Nanobody variants against a lipoyl-binding domain

The nanobody covers an exposed strand and a neighbouring loop on a lipoyl-binding domain-containing protein from Actinomycetota. Along the strand, acidic side chains alternate with hydrophobic ones, while the loop carries a lysine between two prolines, followed by a glycine and an aspartate.

Target sequence: MTEVRLPKPGDAITEAEVTEFFVDNGASVSEGDRLYSIATDKAEMDIEAPSSGTVSWKVEEGGTYQVGTAVAVIS

Starting nanobody: EVQLVESGGGLVQPGRSLTLSCAASGFIENFKQVGWYRQAPGKQRELVAAIEGNMKVYADSVKGRFTISRDNAKNSIYLQMNSLRPEDTALYYCAADPRSSPGDFYWGQGTQVTVSS

Here is the predicted structure of the unmutated complex.
């Protein structure tokens, strides 16, 4: 079981918007697959899956969350 | 006292490739995040790519063209840059976010990448 936490998107940035999930809740992913995207006022970036498994989303698309928030679990 | 030393920058034509390297004086697996940032003239420094744990992060502007990797045994971080464009022209910095002092990044001095025909 791997917790997917919102990464630090840049120096001195403490939060980001989760803009899009690239996979459905309950989908299977492989390590390195595009998992979701985040945005700040300066940039958008894609987050790749850190492990293989089944994705369970813990947050909603469009929400703004602090760095370190668990956005998904891969089991 | 971690030191980061970048290399591999240069002047290249559009469509070509470069590999940037960053040698670290400390153990890179001890950092929360390691990665590459860039700063073009007149712009703020922006994230290019990072590794946090096993999770890779890429700026949308470089996705599909750049690949970040690390080699813990060599204490090094790499950025493979393919299909380079003039807008990739910037000073590229290696950066590390230490676990013991989060938010206080260590920065290299940077290596210049210039993409021009």
């Amino acid at each position: 079981m791997t917790e997917v936490r919102l990464p630090k998107p840049g120096d001195a940035i403490t939060e980001a918007e989760v803009t899009e999930f690239f996979v459905d809740n309950g989908a299977s992913v492989s390590e390195g697959d595009r998992l979701y995207s985040i945005a700040t006022d300066k940039a958008e970036m894609d987050i790749e899956a850190p492990s293989s498994g089944t994705v369970s989303w813990k947050v909603e698309e469009g929400g703004t969350y602090q760095v370190g928030t668990a956005v998904a679990v891969i089991s | 006292e971690v030191q980061l030393v970048e290399s591999g920058g240069g002047l290249v034509q559009p469509g070509r490739s470069l590999t940037l390297s960053c040698a670290a004086s400390g153990f890179i697996e001890n950092f929360k995040q390691v990665g590459w940032y860039r700063q073009a003239p007149g712009k703020q420094r922006e994230l290019v790519a990072a590794i946090e744990g096993n999770m890779k992060v890429y700026a949308d502007s470089v996705k599909g063209r750049f690949t970040i990797s690390r080699d813990n045994a060599k204490n090094s971080i790499y950025l493979q840059m393919n299909s380079l464009r003039p807008e990739d022209t910037a000073l590229y910095y290696c950066a590390a976010d230490p676990r013991s002092s989060p938010g206080d990044f260590y920065w290299g001095q940077g290596t210049q990448v210039t993409v021009s025909s």

The target strand runs from A43 to E48 and pairs with the binder's CDR2 and adjoining framework. The target loop, L6 to D11, meets all three CDRs and several framework residues. Numbering is sequential along each chain and follows no antibody scheme.

Every structure here is a model, and every verdict on binding is predicted from the modelled interface, not measured. Each variant is made from and compared with the reference, meaning the best design up to that point.

1. M55N shortens a CDR2 side chain that rests against target P7 and I47, and makes it polar. The mutation is predicted to weaken binding greatly, and the starting design remains the reference. The variant cannot be placed reliably on the target, probably because an amide is a poor substitute for methionine on this hydrophobic patch.

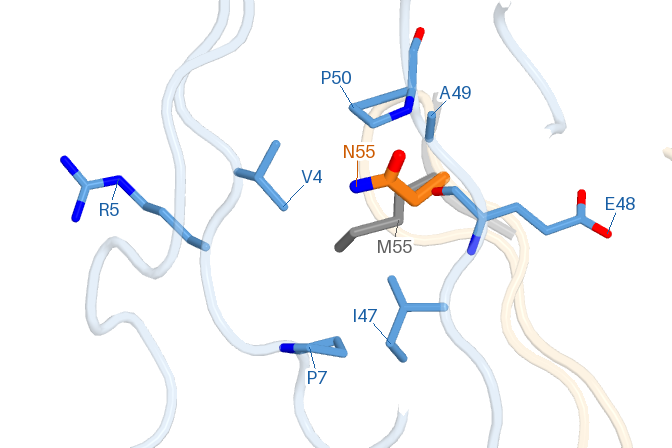
M55N overlaid on the reference pose near target P7, I47 and P50, with the old side chain gray, the new one orange and target residues blue. These views use one predicted model apiece and draw its polar contacts as dashes; the discussion ignores those that don't recur across predictions.

2. F105Y adds a hydroxyl to a CDR3 ring lying against target K8 and D11. This variant is a far better predicted binder and becomes the reference. Tyrosine keeps both contacts, and binder K56 now leans on target E48. A more polar side chain may suit the two charged neighbours, although no new hydrogen bond accounts for the size of the gain.

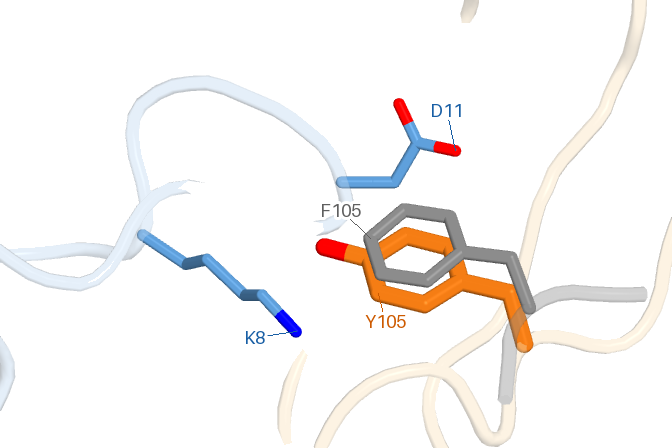
F105Y beside target K8 and D11.

3. D97S removes the charge from a CDR3 residue that only grazes target K8. It underperforms badly in silico and is dropped. No dependable bound arrangement emerges. So slight a contact hardly explains the loss, but the aspartate may attract the lysine from a distance or help shape CDR3.

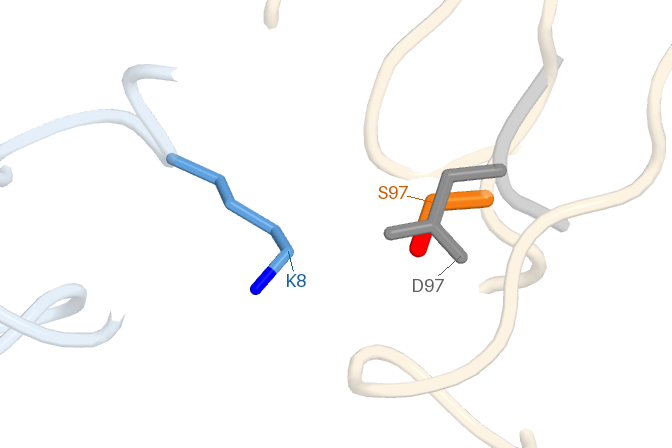
D97S beside target K8.

4. Q33Y replaces the CDR1 glutamine that hydrogen-bonds to the backbone of target K8. The result is a much poorer predicted binder, whose position on the target is uncertain. A rigid ring probably cannot put its polar group where the glutamine amide sits.

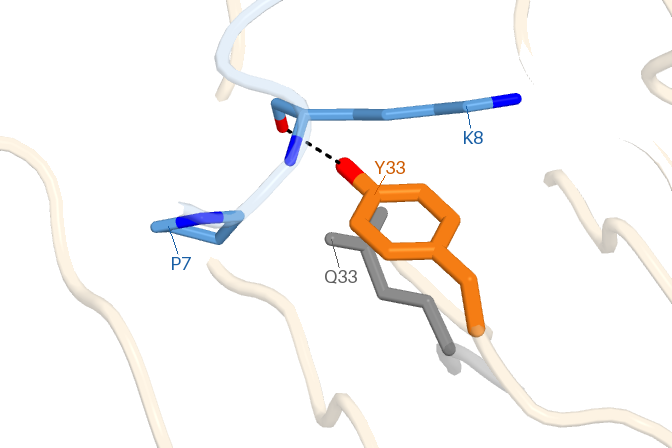
Q33Y with target P7 and K8.

5. N54W puts a large indole in CDR2, where asparagine touches target P50. Predicted binding weakens sharply, and the modelling settles on no convincing complex. The site may lack room for tryptophan, or the CDR2 turn may depend on asparagine.

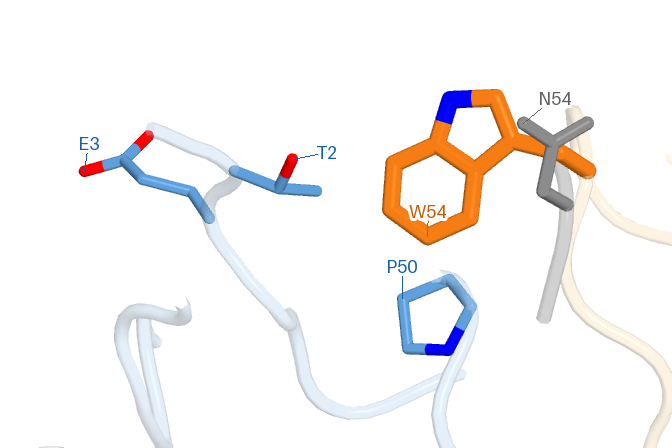
N54W near target T2, E3 and P50.

6. E52F changes a CDR2 glutamate that lies on target P7 and hydrogen-bonds to the backbone of target K8. In silico it underperforms by a wide margin, with no trustworthy docking. Aromatic rings often stack well on proline, but here the glutamate's slender shape or polar tip seems to matter more.

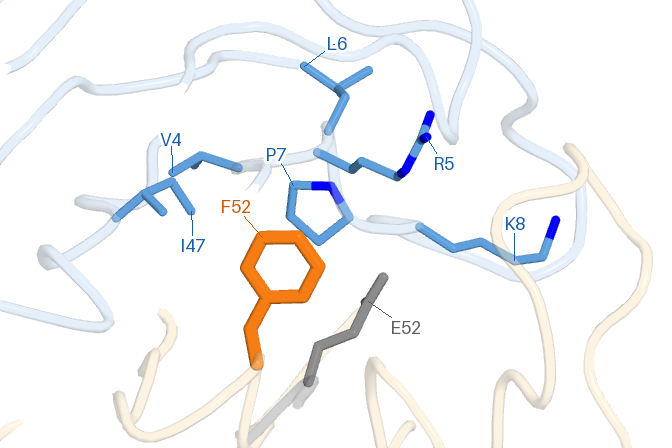
E52F with target L6, P7, K8 and I47.

7. N54Y sets a phenol ring in place of the asparagine next to target P50. It is a far poorer predicted binder than the reference, and its contacts cannot be assigned. As with tryptophan, added bulk or a disturbed CDR2 turn could be responsible.

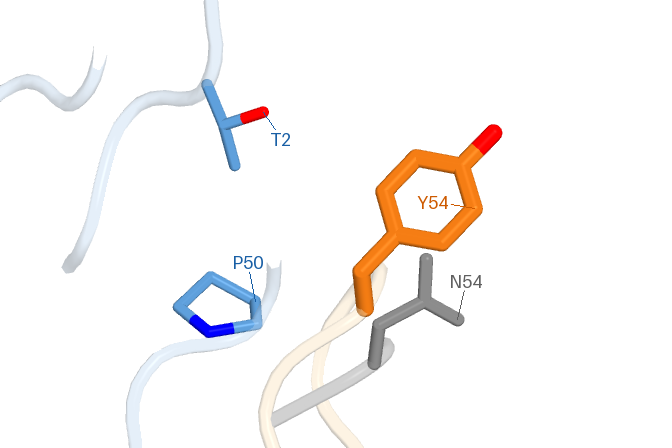
N54Y near target T2 and P50.

8. D97K reverses the charge of the CDR3 aspartate at the fringe of target K8. The mutation is predicted to weaken binding severely and leaves the complex ill defined. Repulsion between the lysines is plausible, though the serine result suggests that losing the acid is damaging enough.

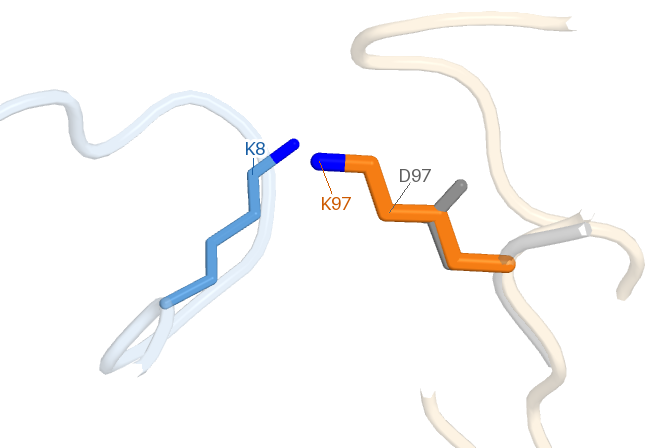
D97K overlaid on the reference pose beside target K8.

9. K56R keeps the positive charge of a CDR2 residue that both packs against target E48 and shares a backbone hydrogen bond with it. The variant underperforms in silico. Its backbone bond survives but the packing is lost, which suggests that fit against the glutamate matters beyond charge alone.

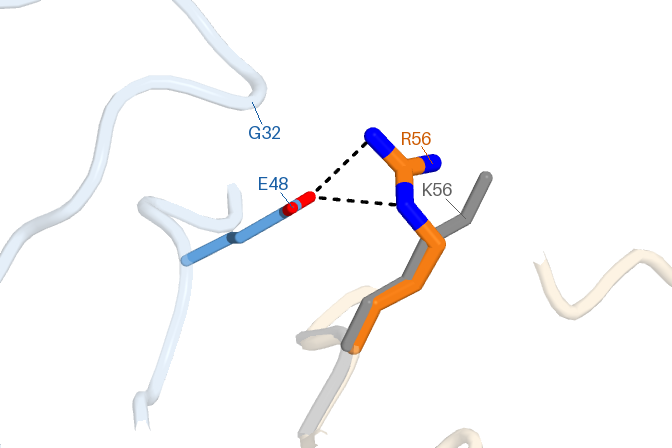
K56R with target G32 and E48.

10. V57E brings an acid to the CDR2 position where valine nestles among target P7, M45 and I47. This is a much poorer predicted binder, with no reliable placement. The likely cost is burying a carboxylate among nonpolar side chains that cannot compensate for its lost water.

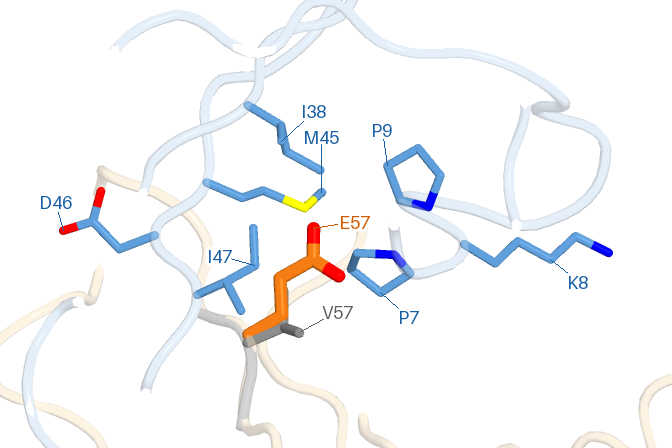
V57E overlaid on the reference pose among target P7, P9, M45 and I47.

11. K56I swaps the lysine paired with target E48 for a branched, uncharged residue. Binding is predicted to weaken greatly, and the model is too uncertain to show whether the strands still pair. Isoleucine lacks both the reach and the charge of lysine, and either could matter beside this acidic strand.

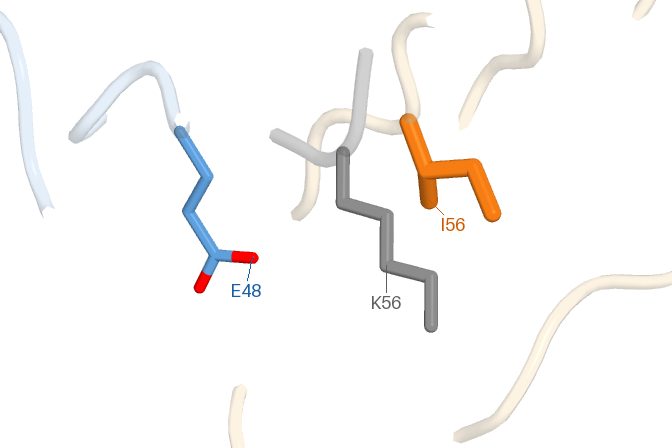
K56I beside target E48.

12. E52V places a small hydrophobic residue where glutamate meets target P7 and the K8 backbone. It heavily underperforms in silico and yields no credible complex. Since both a large and a small nonpolar replacement fare badly, polarity probably counts here as well as size.

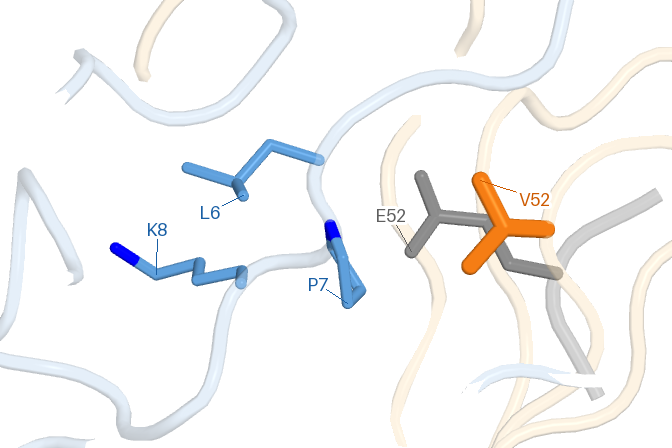
E52V with target L6, P7 and K8.

13. Q33G removes the CDR1 side chain that bonds to the backbone of target K8. The variant is a far poorer predicted binder, and its orientation is unresolved. Glycine cannot crowd the target, so loss of the glutamine's hydrogen bond is the simplest explanation covering both glycine and tyrosine.

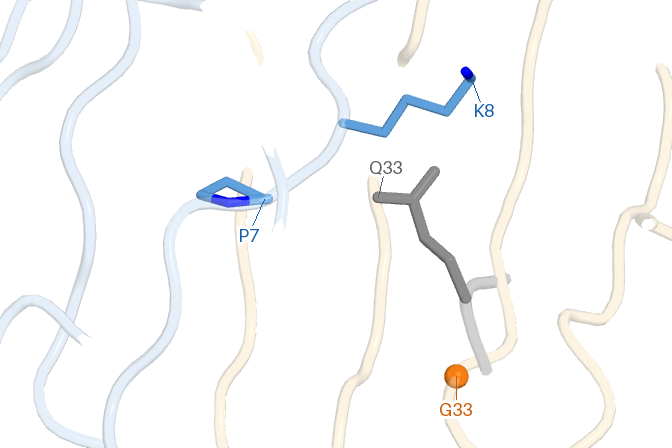
Q33G with target P7 and K8.

14. N54V exchanges the asparagine on target P50 for a branched residue of similar size. It is predicted to weaken binding greatly. Valine still touches P50, and binder M55 gains contacts with target V4, R5 and P50, but binder K56 and K63 lose their packing on target E48 and D46, respectively. CDR2 appears to shift at the expense of the strand contacts. Asparagine readily adopts turn conformations that are awkward for most residues, which could explain all three replacements.

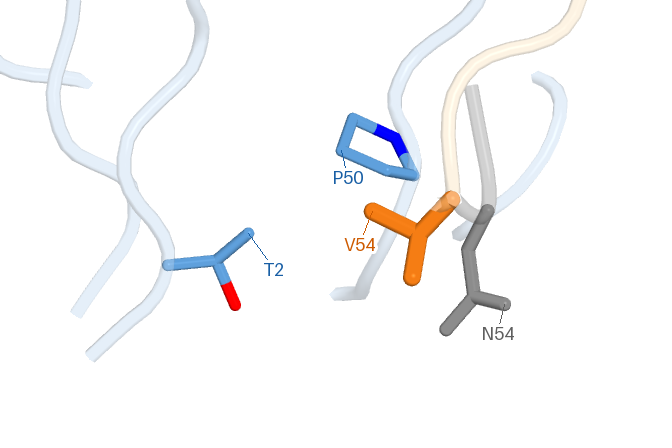
N54V near target T2 and P50.

15. Y105D trades the CDR3 ring resting on target K8 and D11 for a short acid. It outperforms the reference in silico and takes its place. The aspartate forms a salt bridge with target K8, while sitting near the like charge of target D11. Binder Y37 gains packing on target D11, binder S101 a backbone hydrogen bond to target K8, and binder P102 a contact with target A12. Closer engagement of this loop apparently outweighs the repulsion and the lost ring.

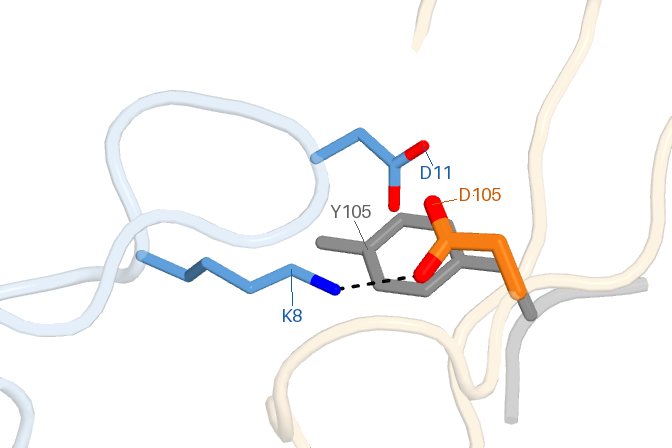
Y105D beside target K8 and D11.

16. A59H enlarges a CDR2 residue that just brushes target E44 and M45. The variant is a better predicted binder, so H59 joins D105 in the reference. Histidine makes only glancing contact with target A43, E44 and M45, and a salt bridge from binder R45 to target D11 disappears. These contacts do not explain the improvement.

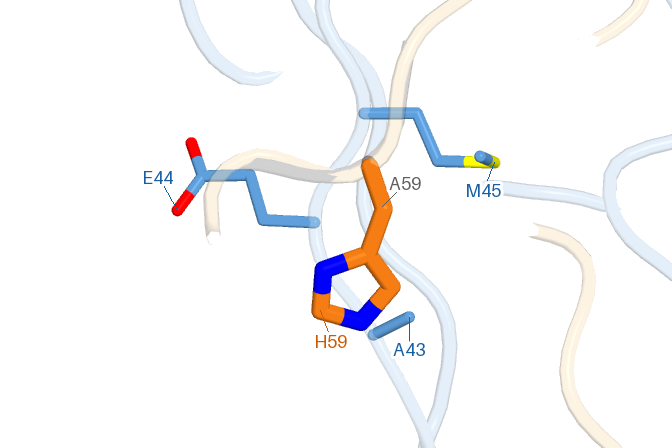
A59H alongside target A43, E44 and M45.

17. Y58F takes the hydroxyl off a CDR2 residue that pairs with the backbone of target D46 and lies against target E48. Predicted binding is essentially unchanged, and the reference keeps tyrosine. Phenylalanine preserves both interactions, and the bridge from binder R45 to target D11 returns. The hydroxyl seems to contribute little.

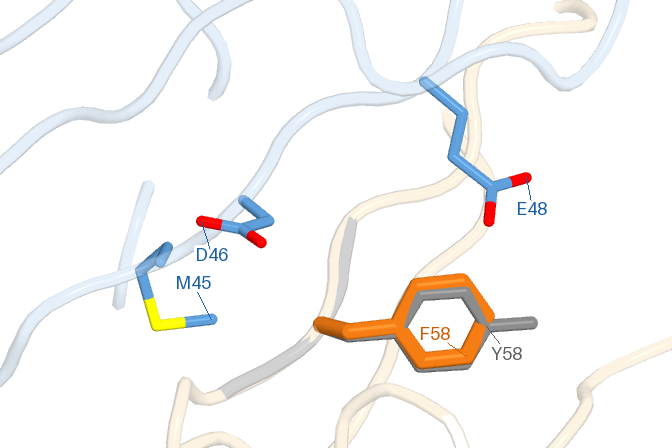
Y58F alongside target M45, D46 and E48.

18. D97S is now made in the reference carrying H59 and D105, where binder D97 has a salt bridge to target K8. It underperforms in silico and is not kept. Serine scarcely reaches the lysine, and although binder R45 regains its bridge to target D11, this evidently does not compensate. The penalty is milder than in variant 3, perhaps because binder D105 offers the lysine another acidic partner.

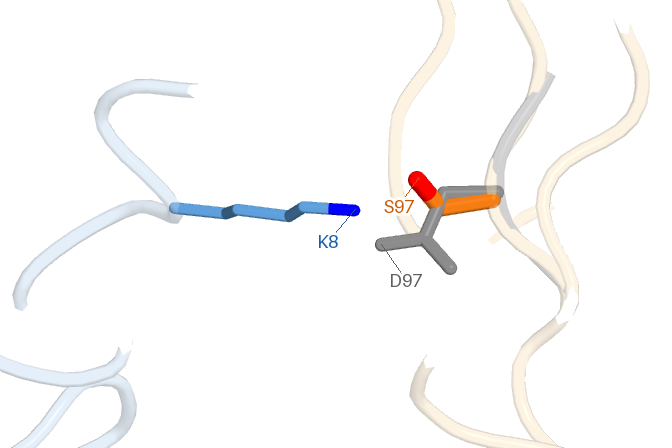
D97S next to target K8.

19. V57W puts the largest aromatic side chain in place of the valine contacting target P7, M45 and I47. The mutation is predicted to weaken binding drastically, and no well-defined complex results. Tryptophan probably overfills the space and pushes the paired strands apart. Together with V57E, this points to a site that needs a residue both compact and nonpolar.

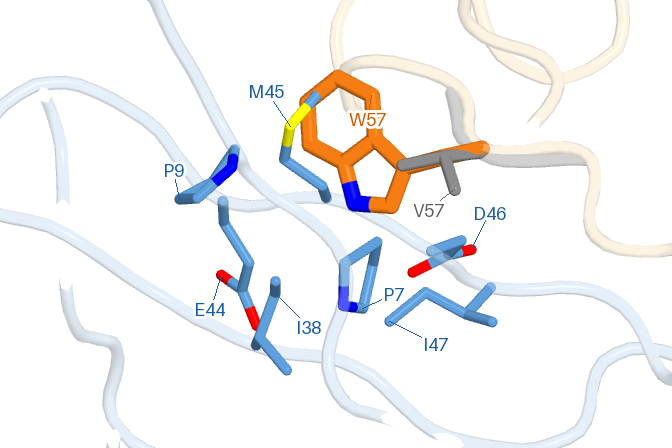
V57W overlaid on the reference pose among target P7, P9, M45 and I47.

The best design overall is variant 16, which differs from the start by A59H/F105D. It is a far better predicted binder than the starting nanobody, and its interface is modelled with confidence.

Final nanobody: EVQLVESGGGLVQPGRSLTLSCAASGFIENFKQVGWYRQAPGKQRELVAAIEGNMKVYHDSVKGRFTISRDNAKNSIYLQMNSLRPEDTALYYCAADPRSSPGDDYWGQGTQVTVSS

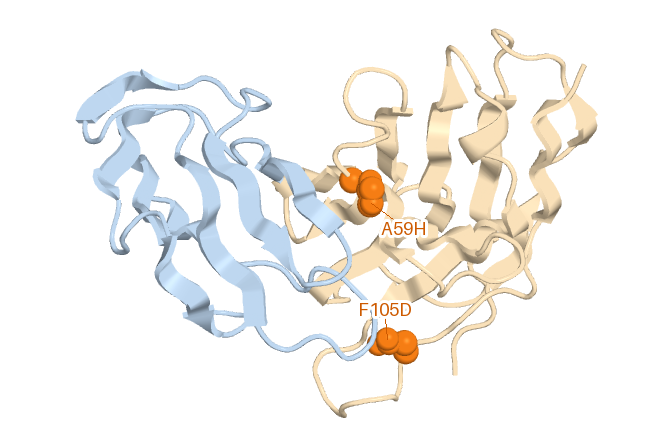
The whole final complex, with the target pale blue, the binder pale orange and the A59H/F105D side chains as orange spheres.

The predictions favor a binder that pairs with the target strand and covers the hydrophobic patch beside it. Binder K56, Y58 and D60 make backbone hydrogen bonds to target E48, D46 and E44, respectively, and binder K63 adds a salt bridge to target D46. Lysine is preferred over arginine or isoleucine at binder position 56, either tyrosine or phenylalanine serves at 58, and histidine does better than alanine at 59 for unclear reasons. Binder L47, M55 and V57 supply nonpolar cover for the patch formed by target P7, P9, M45 and I47.

Around target K8, the models favor polar and acidic partners: glutamine at binder position 33 for the lysine's backbone, and aspartates at 97 and 105 for its charge. Binder E52 is also worth keeping, although in the final model it only packs against target P7. Binder Y37 and W107 hold the same loop at target D11.

The changes to avoid, according to these predictions, are polar residues at binder positions 55 and 57, bulk at 57, nonpolar residues at 52, aromatic or branched replacements for N54, and loss of either the glutamine at 33 or the acid at 97.